A tryptophan on a strand near the end of the target's chain is the landmark of this site, which also takes in neighboring strands and a loop rich in proline and alanine. The target was a bacterial protein of the quercetin dioxygenase-like cupin family, and the binder a helical, 91-residue minibinder.

Target sequence: MRPNQYGMLQSTLVAMTLLAVPAVGQAQTIVKYNAIVAKPGPAATFTGRVTVRRLTSATPPGQAGTALVTFAPGARSNWHTHPAGQTLHVMRGCGWTQEWGGPVALICRGDTVYVKPGVRHWHGSTTTTGMSHLAISETLDGKNVNWLEPVTDTQFKGPRR

Starting binder: SSYYDDALSDEELRRFLRILRRRLRRALRRRGISVSPRSLDDFDFRDFFRLMGDPERASQLFQRALEEAIEEFMRRYGGGMSRDAFSIFQI

Here is the predicted structure of the unmutated complex.
Amino acid sequence: MRPNQYGMLQSTLVAMTLLAVPAVGQAQTIVKYNAIVAKPGPAATFTGRVTVRRLTSATPPGQAGTALVTFAPGARSNWHTHPAGQTLHVMRGCGWTQEWGGPVALICRGDTVYVKPGVRHWHGSTTTTGMSHLAISETLDGKNVNWLEPVTDTQFKGPRR
Amino acid sequence: SSYYDDALSDEELRRFLRILRRRLRRALRRRGISVSPRSLDDFDFRDFFRLMGDPERASQLFQRALEEAIEEFMRRYGGGMSRDAFSIFQI
């Protein structure tokens, strides 16, 4: 009984070079929500519990930076100005906003606020509801905000009916 | 830019805020407003704005103190730190 002996011819080494298709570079930046570290809004510039998520920074030649800001009930910014204006878009809940000398206005999810350059204003939650908004501000001559005094409890009141 | 890697640690933020508080107290003293020497951690930032009275002057001095505190912190502790670490104050 003979074991089967096959003369196996050594196949020529087939070097298959995988031609990598050059990846088309992804120029975009994707900021994953779970990768953003939320930071407390400093007590120097906010009253109450505030968290800030920086989304994008001004990157020249573009001047716009963006952040997601979340206010617990009773929380608000100081009075402030933006030299290049500010856009807010409310993502969740309801809050209040006011320009100096004007009425307090209610803003809720889906609302957009535009504040002109140099106008003193504040924004935040209500006394009973939290609010989150996108903030879009532009840098002008190296500055995007000038902080003023805190909003007092007397000033922090809803719109008159 | 490296958004998350530039943020101040909790300890770094505490050190920074102590520097800022000291500079704000100095600004009050230059205006003849005495603030009792307690712990720097007891200084309330709202007291700065309240005691200064004039919001425009207070804002100017606050922004100056903030910039000087950033420069001092970076000189003493920075080790190549970017100014982007202080972006929390730019909203």
């Amino acid at each position: 009984m003979r074991p089967n002996q096959y003369g196996m011819l050594q196949s020529t080494l087939v070097a298959m070079t995988l031609l990598a298709v050059p990846a088309v570079g992804q120029a975009q930046t994707i900021v994953k929500y779970n990768a953003i570290v939320a930071k407390p809004g400093p007590a120097a510039t906010f009253t109450g519990r505030v968290t800030v998520r920086r989304l994008t920074s001004a990157t020249p030649p573009g001047q716009a930076g963006t952040a997601l800001v979340t206010f617990a009930p009773g929380a608000r910014s100081n009075w402030h100005t933006h030299p290049a204006g500010q856009t807010l878009h409310v993502m969740r809940g309801c809050g209040w906003t006011q320009e100096w000398g004007g009425p307090v206005a209610l803003i809720c999810r889906g609302d957009t606020v535009y504040v002109k350059p140099g106008v003193r204003h504040w924004h935040g939650s209500t006394t009973t509801t939290g609010m989150s908004h996108l903030a879009i501000s532009e840098t002008l001559d190296g500055k995007n905000v000038n902080w003023l005094e805190p909003v007092t409890d007397t000033q922090f009141k809803g719109p008159r009916r | 830019s490296s958004y998350y890697d530039d943020a101040l640690s909790d300890e770094e933020l505490r050190r920074f805020l102590r520097i800022l508080r000291r500079r704000l107290r100095r600004a009050l003293r230059r205006r003849g407003i005495s603030v009792s020497p307690r712990s720097l951690d007891d200084f309330d930032f709202r007291d700065f704005f309240r005691l200064m009275g004039d919001p425009e002057r207070a804002s100017q001095l606050f922004q100056r103190a903030l910039e000087e505190a950033i420069e001092e912190f970076m000189r003493r502790y920075g080790g190549g730190m970017s100014r982007d670490a202080f972006s929390i104050f730019q909203i």

In each round, a script made one or more swaps in the best design so far. All structures and effects on binding were computed, so each outcome is a prediction about the interface rather than a measurement.

Round 1 tried P37A/F49Y/Q90E. The binder's F49 lay against target residues L148, E149 and P150, its Q90 touched the target's N144, and its P37 had no lasting partner. With these swaps, the binder was predicted to hold the target more tightly, and all three were kept. Y49 added a hydrogen bond to the L148 backbone, while the other two positions had unchanged contacts. This round alone could not divide the credit.

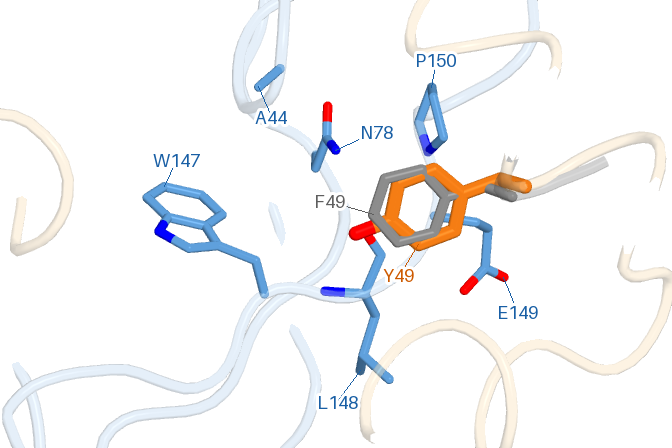
F49Y, with the old side chain gray, the new one orange, and target residues including L148, E149 and P150 blue. Here and below, any dashes link polar atoms that lie close in one sampled model; only those that persist from model to model count as bonds in the text.

Round 2 brought F62A/I88P/I91R. On the target, F62 had touched A44, T45 and W147; I88 had touched K39, P42 and V52; and I91 had touched F46, V52 and H82. The modelled interface was far worse, with no reliable placement of the binder. Losing three hydrophobic side chains together probably removed too much packing.

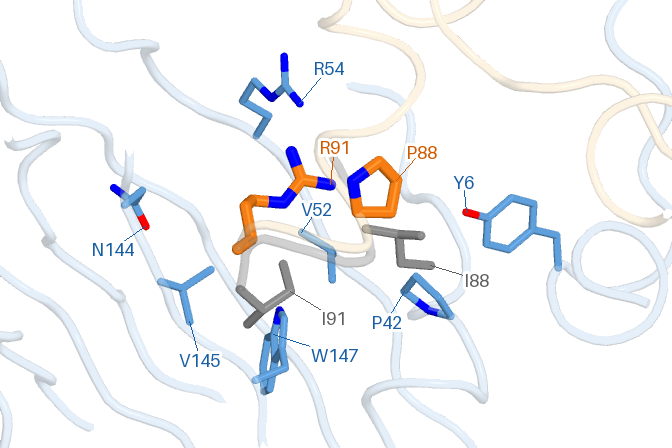
I91R and I88P near the target's P42, V52, R54 and W147.

Round 3 tested E90I, replacing a glutamate beside the target's N144. The prediction was a probable impairment, so E90 stayed. Isoleucine still reached N144, but may be a poorer neighbor for that polar amide.

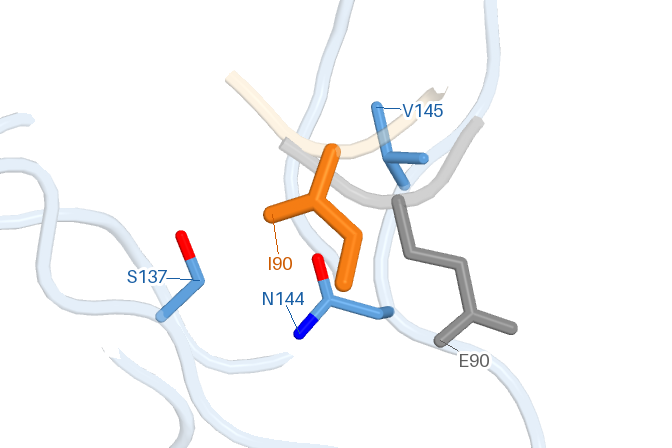
E90I beside the target's S137, N144 and V145.

Round 4 made Y49F, removing the hydroxyl that bonded to the target's L148 backbone. Computed affinity stayed about level, and Y49 remained. Phenylalanine preserved the packing against L148, E149 and P150, suggesting that the ring mattered more than the hydrogen bond, and that the first round's gain owed something to P37A or Q90E.

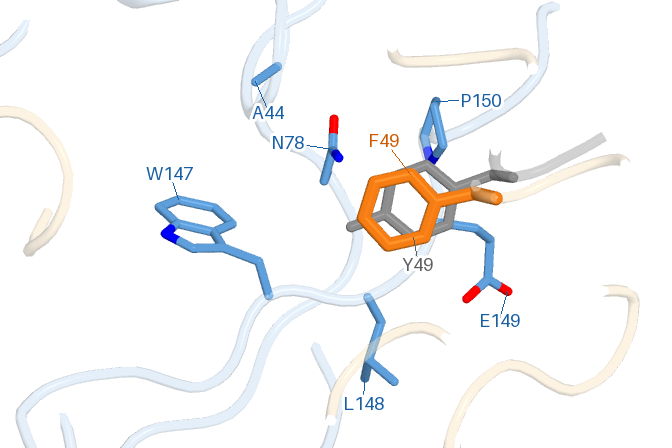
Y49F alongside the target's L148, E149 and P150.

Round 5 tried F89H, where the phenylalanine rested on the target's P42 and made a backbone hydrogen bond to W147. Predicted affinity fell steeply, and the swap was dropped. The binder could not be placed with confidence. Histidine has the same backbone, so its smaller, more polar ring was the likely problem.

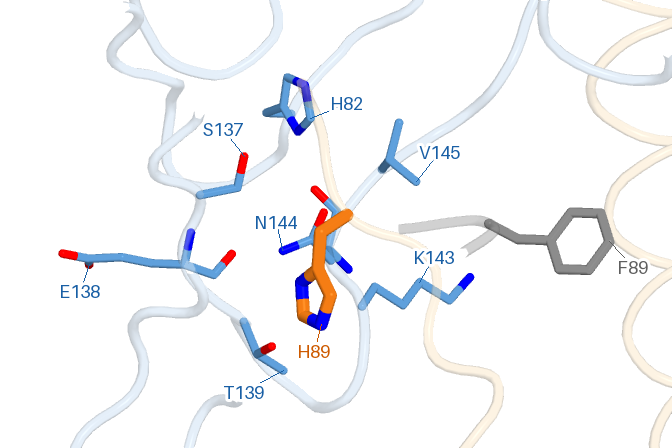
F89H, overlaid on the earlier design's pose, near the target's H82, S137, N144 and V145.

Round 6 paired E56A/S59L. The binder's E56 formed a salt bridge with the target's R120, while its S59 touched L148 and hydrogen-bonded to the W147 backbone. This variant was predicted to be much weaker than the best design so far. No dependable complex emerged; the lost charge pair, crowding by leucine, or both could be responsible.

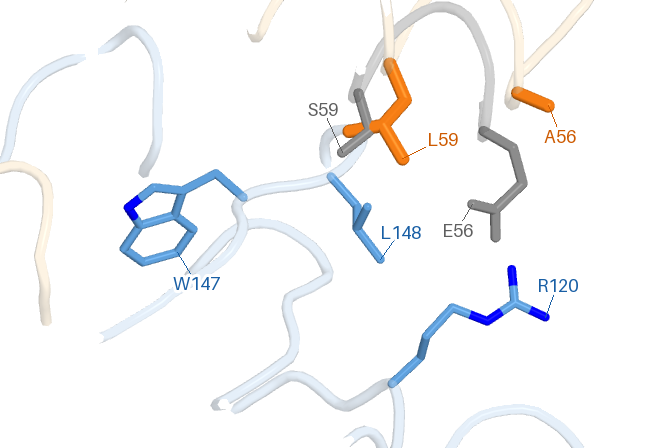
S59L and E56A with the target's R120, W147 and L148.

Round 7 changed the same salt-bridging glutamate and strand-facing serine with E56Q/S59I. The binder was expected to grip far less tightly, and neither swap survived. Its position was again uncertain. Glutamine keeps glutamate's shape without its charge, and isoleucine adds bulk, so the same two explanations remained open.

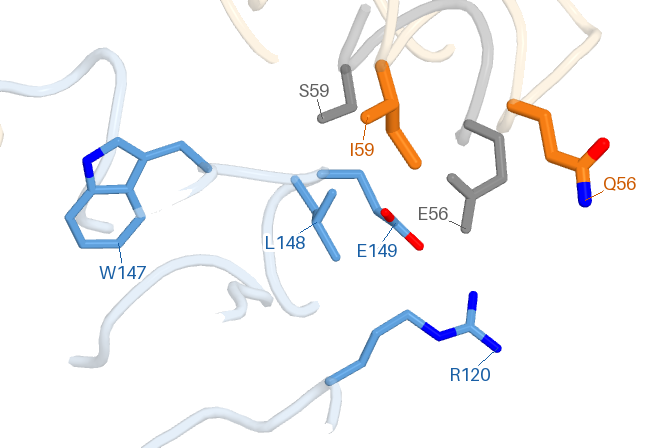
S59I and E56Q with the target's R120, W147, L148 and E149.

Round 8 combined Y3L/F62P/Q63V. The binder's Y3 touched the target's T56, F62 sat against A44, T45 and W147, and Q63 touched N146 while hydrogen-bonding to the V145 and W147 backbones. Computed binding was far worse, and there was no trustworthy arrangement to inspect. Proline may have disrupted the third helix, and valine cannot make glutamine's side-chain hydrogen bonds.

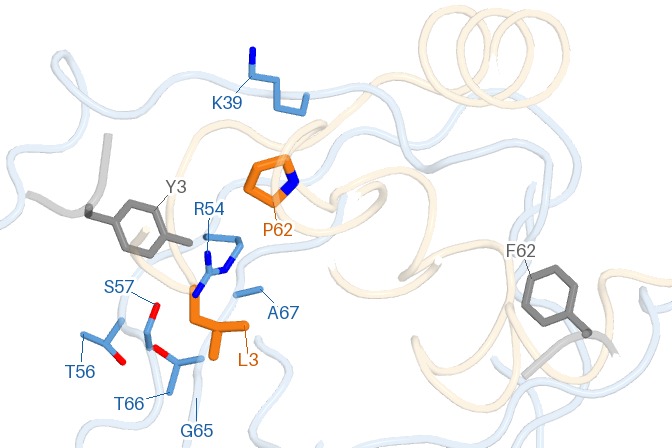
Y3L and F62P, overlaid on the earlier design's pose, with the target's R54, T56 and S57.

Round 9 tried Y3L/Y49R/Q63Y, at positions facing the target's T56, L148 to P150, and V145 to W147, respectively. The computed verdict was a large impairment, with no convincing bound structure. Losing the ring at 49 or the amide at 63 could have loosened the hold on the strand, though Y3L could not be cleared.

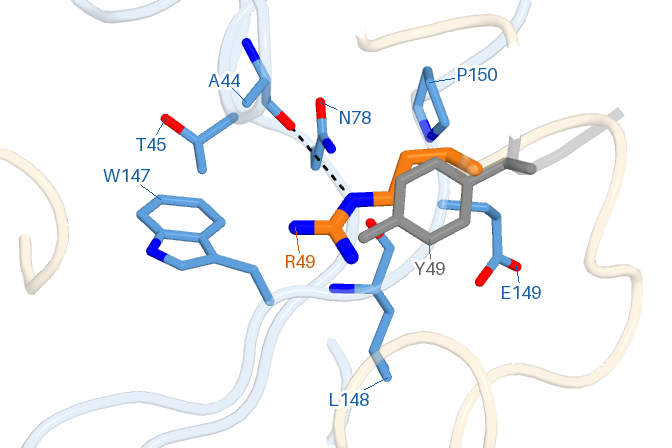
Y49R near the target's W147, L148, E149 and P150.

Round 10 made Y49D/I91F. Y49 covered the target's L148 to P150, and the binder's terminal I91 nestled against the target's F46 and V52. Modelled affinity dropped sharply relative to the best design so far. D49 put a negative charge near the target's E149, and binder residues P55 and Q63 lost contacts with E149 and the W147 backbone, respectively. F91 reached among target histidines H80, H82 and H123, and the binder's E67 gained a salt bridge to K143. Charge repulsion may have outweighed those additions, or the larger terminal residue may have shifted the binder.

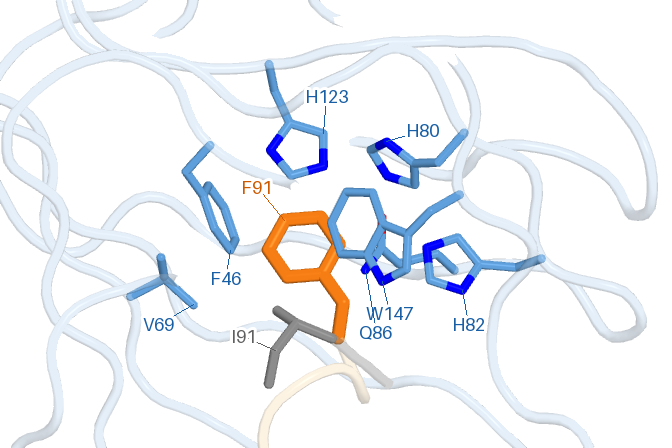
I91F among the target's F46, H80, H82, H123 and W147.

Round 11 tested P55N, at a third-helix proline touching the target's E149. Predicted affinity rose, and the swap was carried forward. N55 still touched E149, while the binder's S59 lost its hydrogen bond to the W147 backbone. Unlike proline, asparagine can donate hydrogen bonds, which may suit an acidic neighbor.

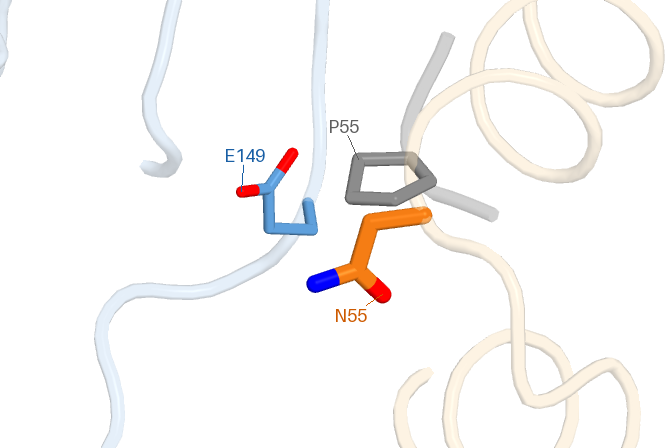
P55N next to the target's E149.

Round 12 tried S59K. The serine now touched the target's L148 and bonded to the E149 backbone. The variant came out as a much weaker binder in the prediction, with no well-defined docking position. Lysine, leucine and isoleucine are all larger than serine, so limited room would fit every result here, although only lysine was tested alone.

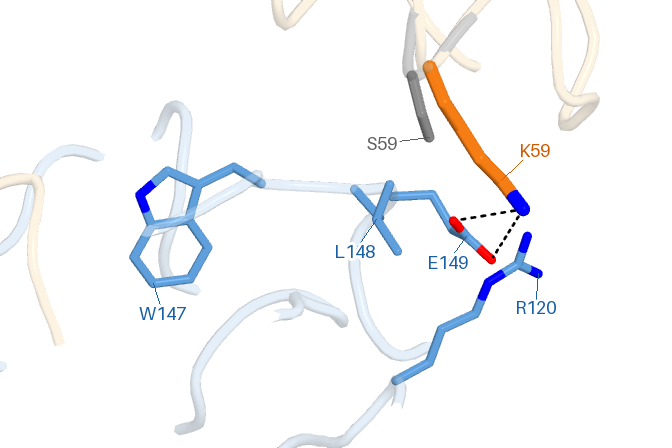
S59K near the target's R120, W147, L148 and E149.

Round 13 combined N55R/F89I, changing residues that met the target at E149 and at P42 and W147, respectively. The binder was predicted to hold on far more weakly, and both swaps were discarded. R55 formed a salt bridge with E149 and I89 kept its predecessor's partners, but binder residues F62 and I88 lost touch with T45 and P42, respectively. As with F89H, losing the phenyl ring may have hurt, though N55R could share the blame.

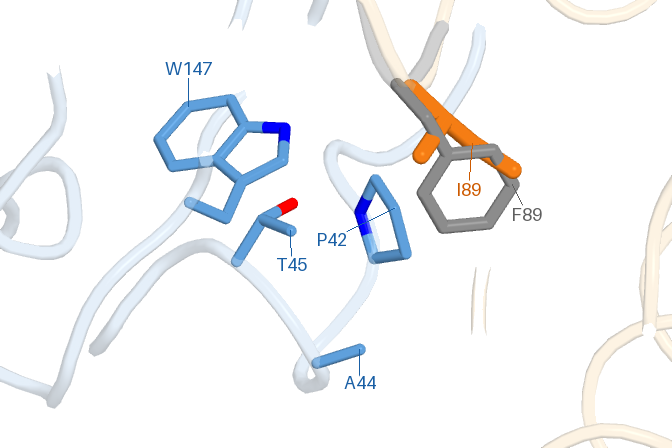
F89I with the target's P42, A44, T45 and W147.

Round 14 made L17E/S87W. L17 only grazed the target's P42, while S87 hydrogen-bonded to the target's R54. The modelled interface improved, and both swaps were kept. W87 spread across target residues K39, V52 and R54, and the binder's D84 gained a salt bridge to R54, although its E90 lost contact with N144. E17 remained peripheral. A broad indole lying against valine and the long stems of lysine and arginine is a plausible explanation, but neither swap was tested alone.

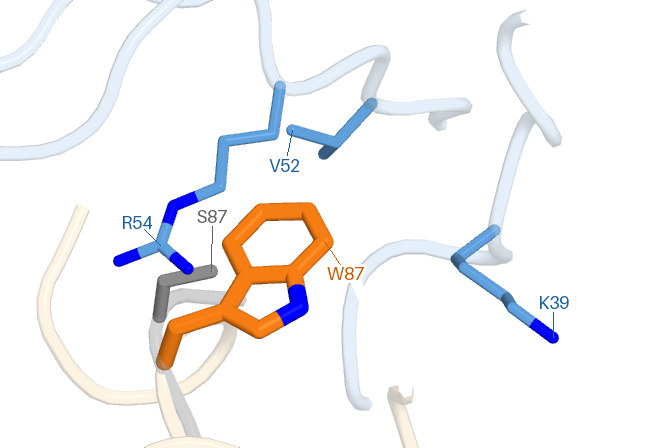
S87W against the target's K39, V52 and R54.

Round 15 tried E17L/Y49F/W87S. On the target, E17 skimmed P42 and A43, Y49 bonded to L148, and W87 covered K39, V52 and R54. The prediction was a severe impairment, so none was adopted. Of those partners, S87 retained only R54, and both the D84 salt bridge and the Y49 hydrogen bond vanished. Since Y49F alone had been neutral, undoing round 14 was the likelier cause, though the hydroxyl might matter more in this setting.

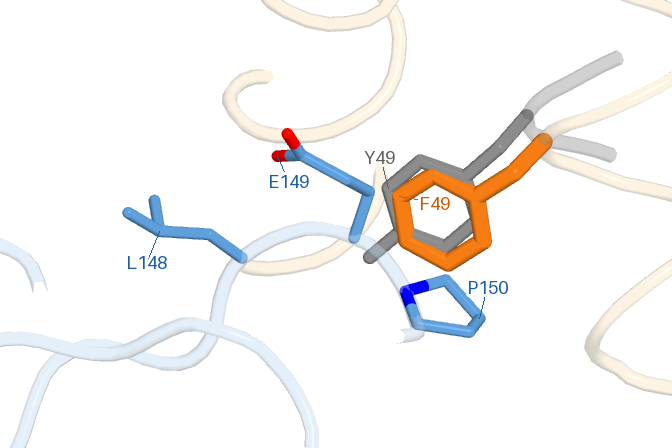
Y49F beside the target's L148, E149 and P150.

Round 16 tested Y4V/F62Y. Y4 had no consistent target contact, and F62 lay against the target's A44, T45 and W147. Expected affinity stayed roughly level, and the swaps were not kept. V4 reached the target's R54, while Y62 retained only A44. Either both changes were tolerated or their effects offset each other.

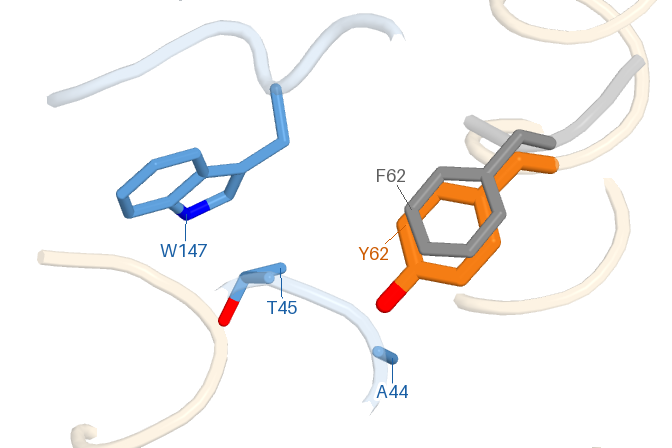
F62Y near the target's A44, T45 and W147.

The best design overall came from round 14. It carried L17E/P37A/F49Y/P55N/S87W/Q90E and was predicted to bind far better than the start, with a confidently modelled interface.

Final binder: SSYYDDALSDEELRRFERILRRRLRRALRRRGISVSARSLDDFDFRDFYRLMGDNERASQLFQRALEEAIEEFMRRYGGGMSRDAFWIFEI

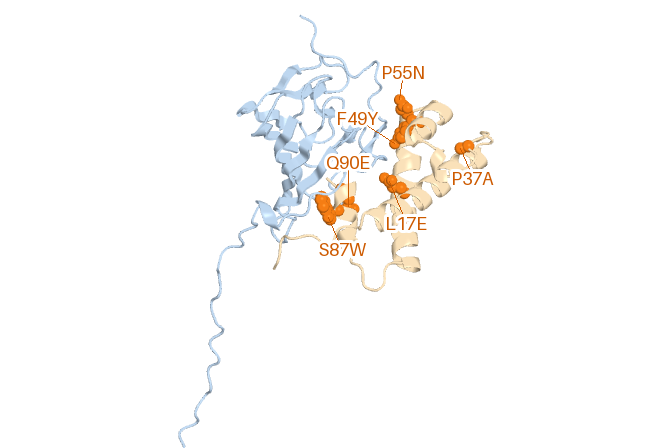
The final complex, with the target pale blue, the binder pale orange, and side chains that differ from the start as orange spheres.

For this target, the predictions favor a binder that follows the W147 strand closely. That means an aromatic ring at binder position 49 over L148 to P150, asparagine at 55 beside E149 (hydrogen-bonded to it in the final model), a small serine at 59, and probably glutamine at 63 to bond with the strand's backbone. Against the target's P42 to T45 loop, they favor phenylalanine at 89 and an aromatic residue at 62. Around its V52 and R54, they favor isoleucines at 88 and 91 and tryptophan at 87, with the binder's D84 supplying a salt bridge. The preferences at 62, 63, 87, 88 and 91, like the need for a ring at 49, rest on combined swaps.

The clearest things to avoid in the predictions are lysine at 59, histidine at 89 and isoleucine at 90. More tentatively, they also disfavor other bulky residues at 59, a charge at 49, proline at 62 or 88, and loss of the acid at 56.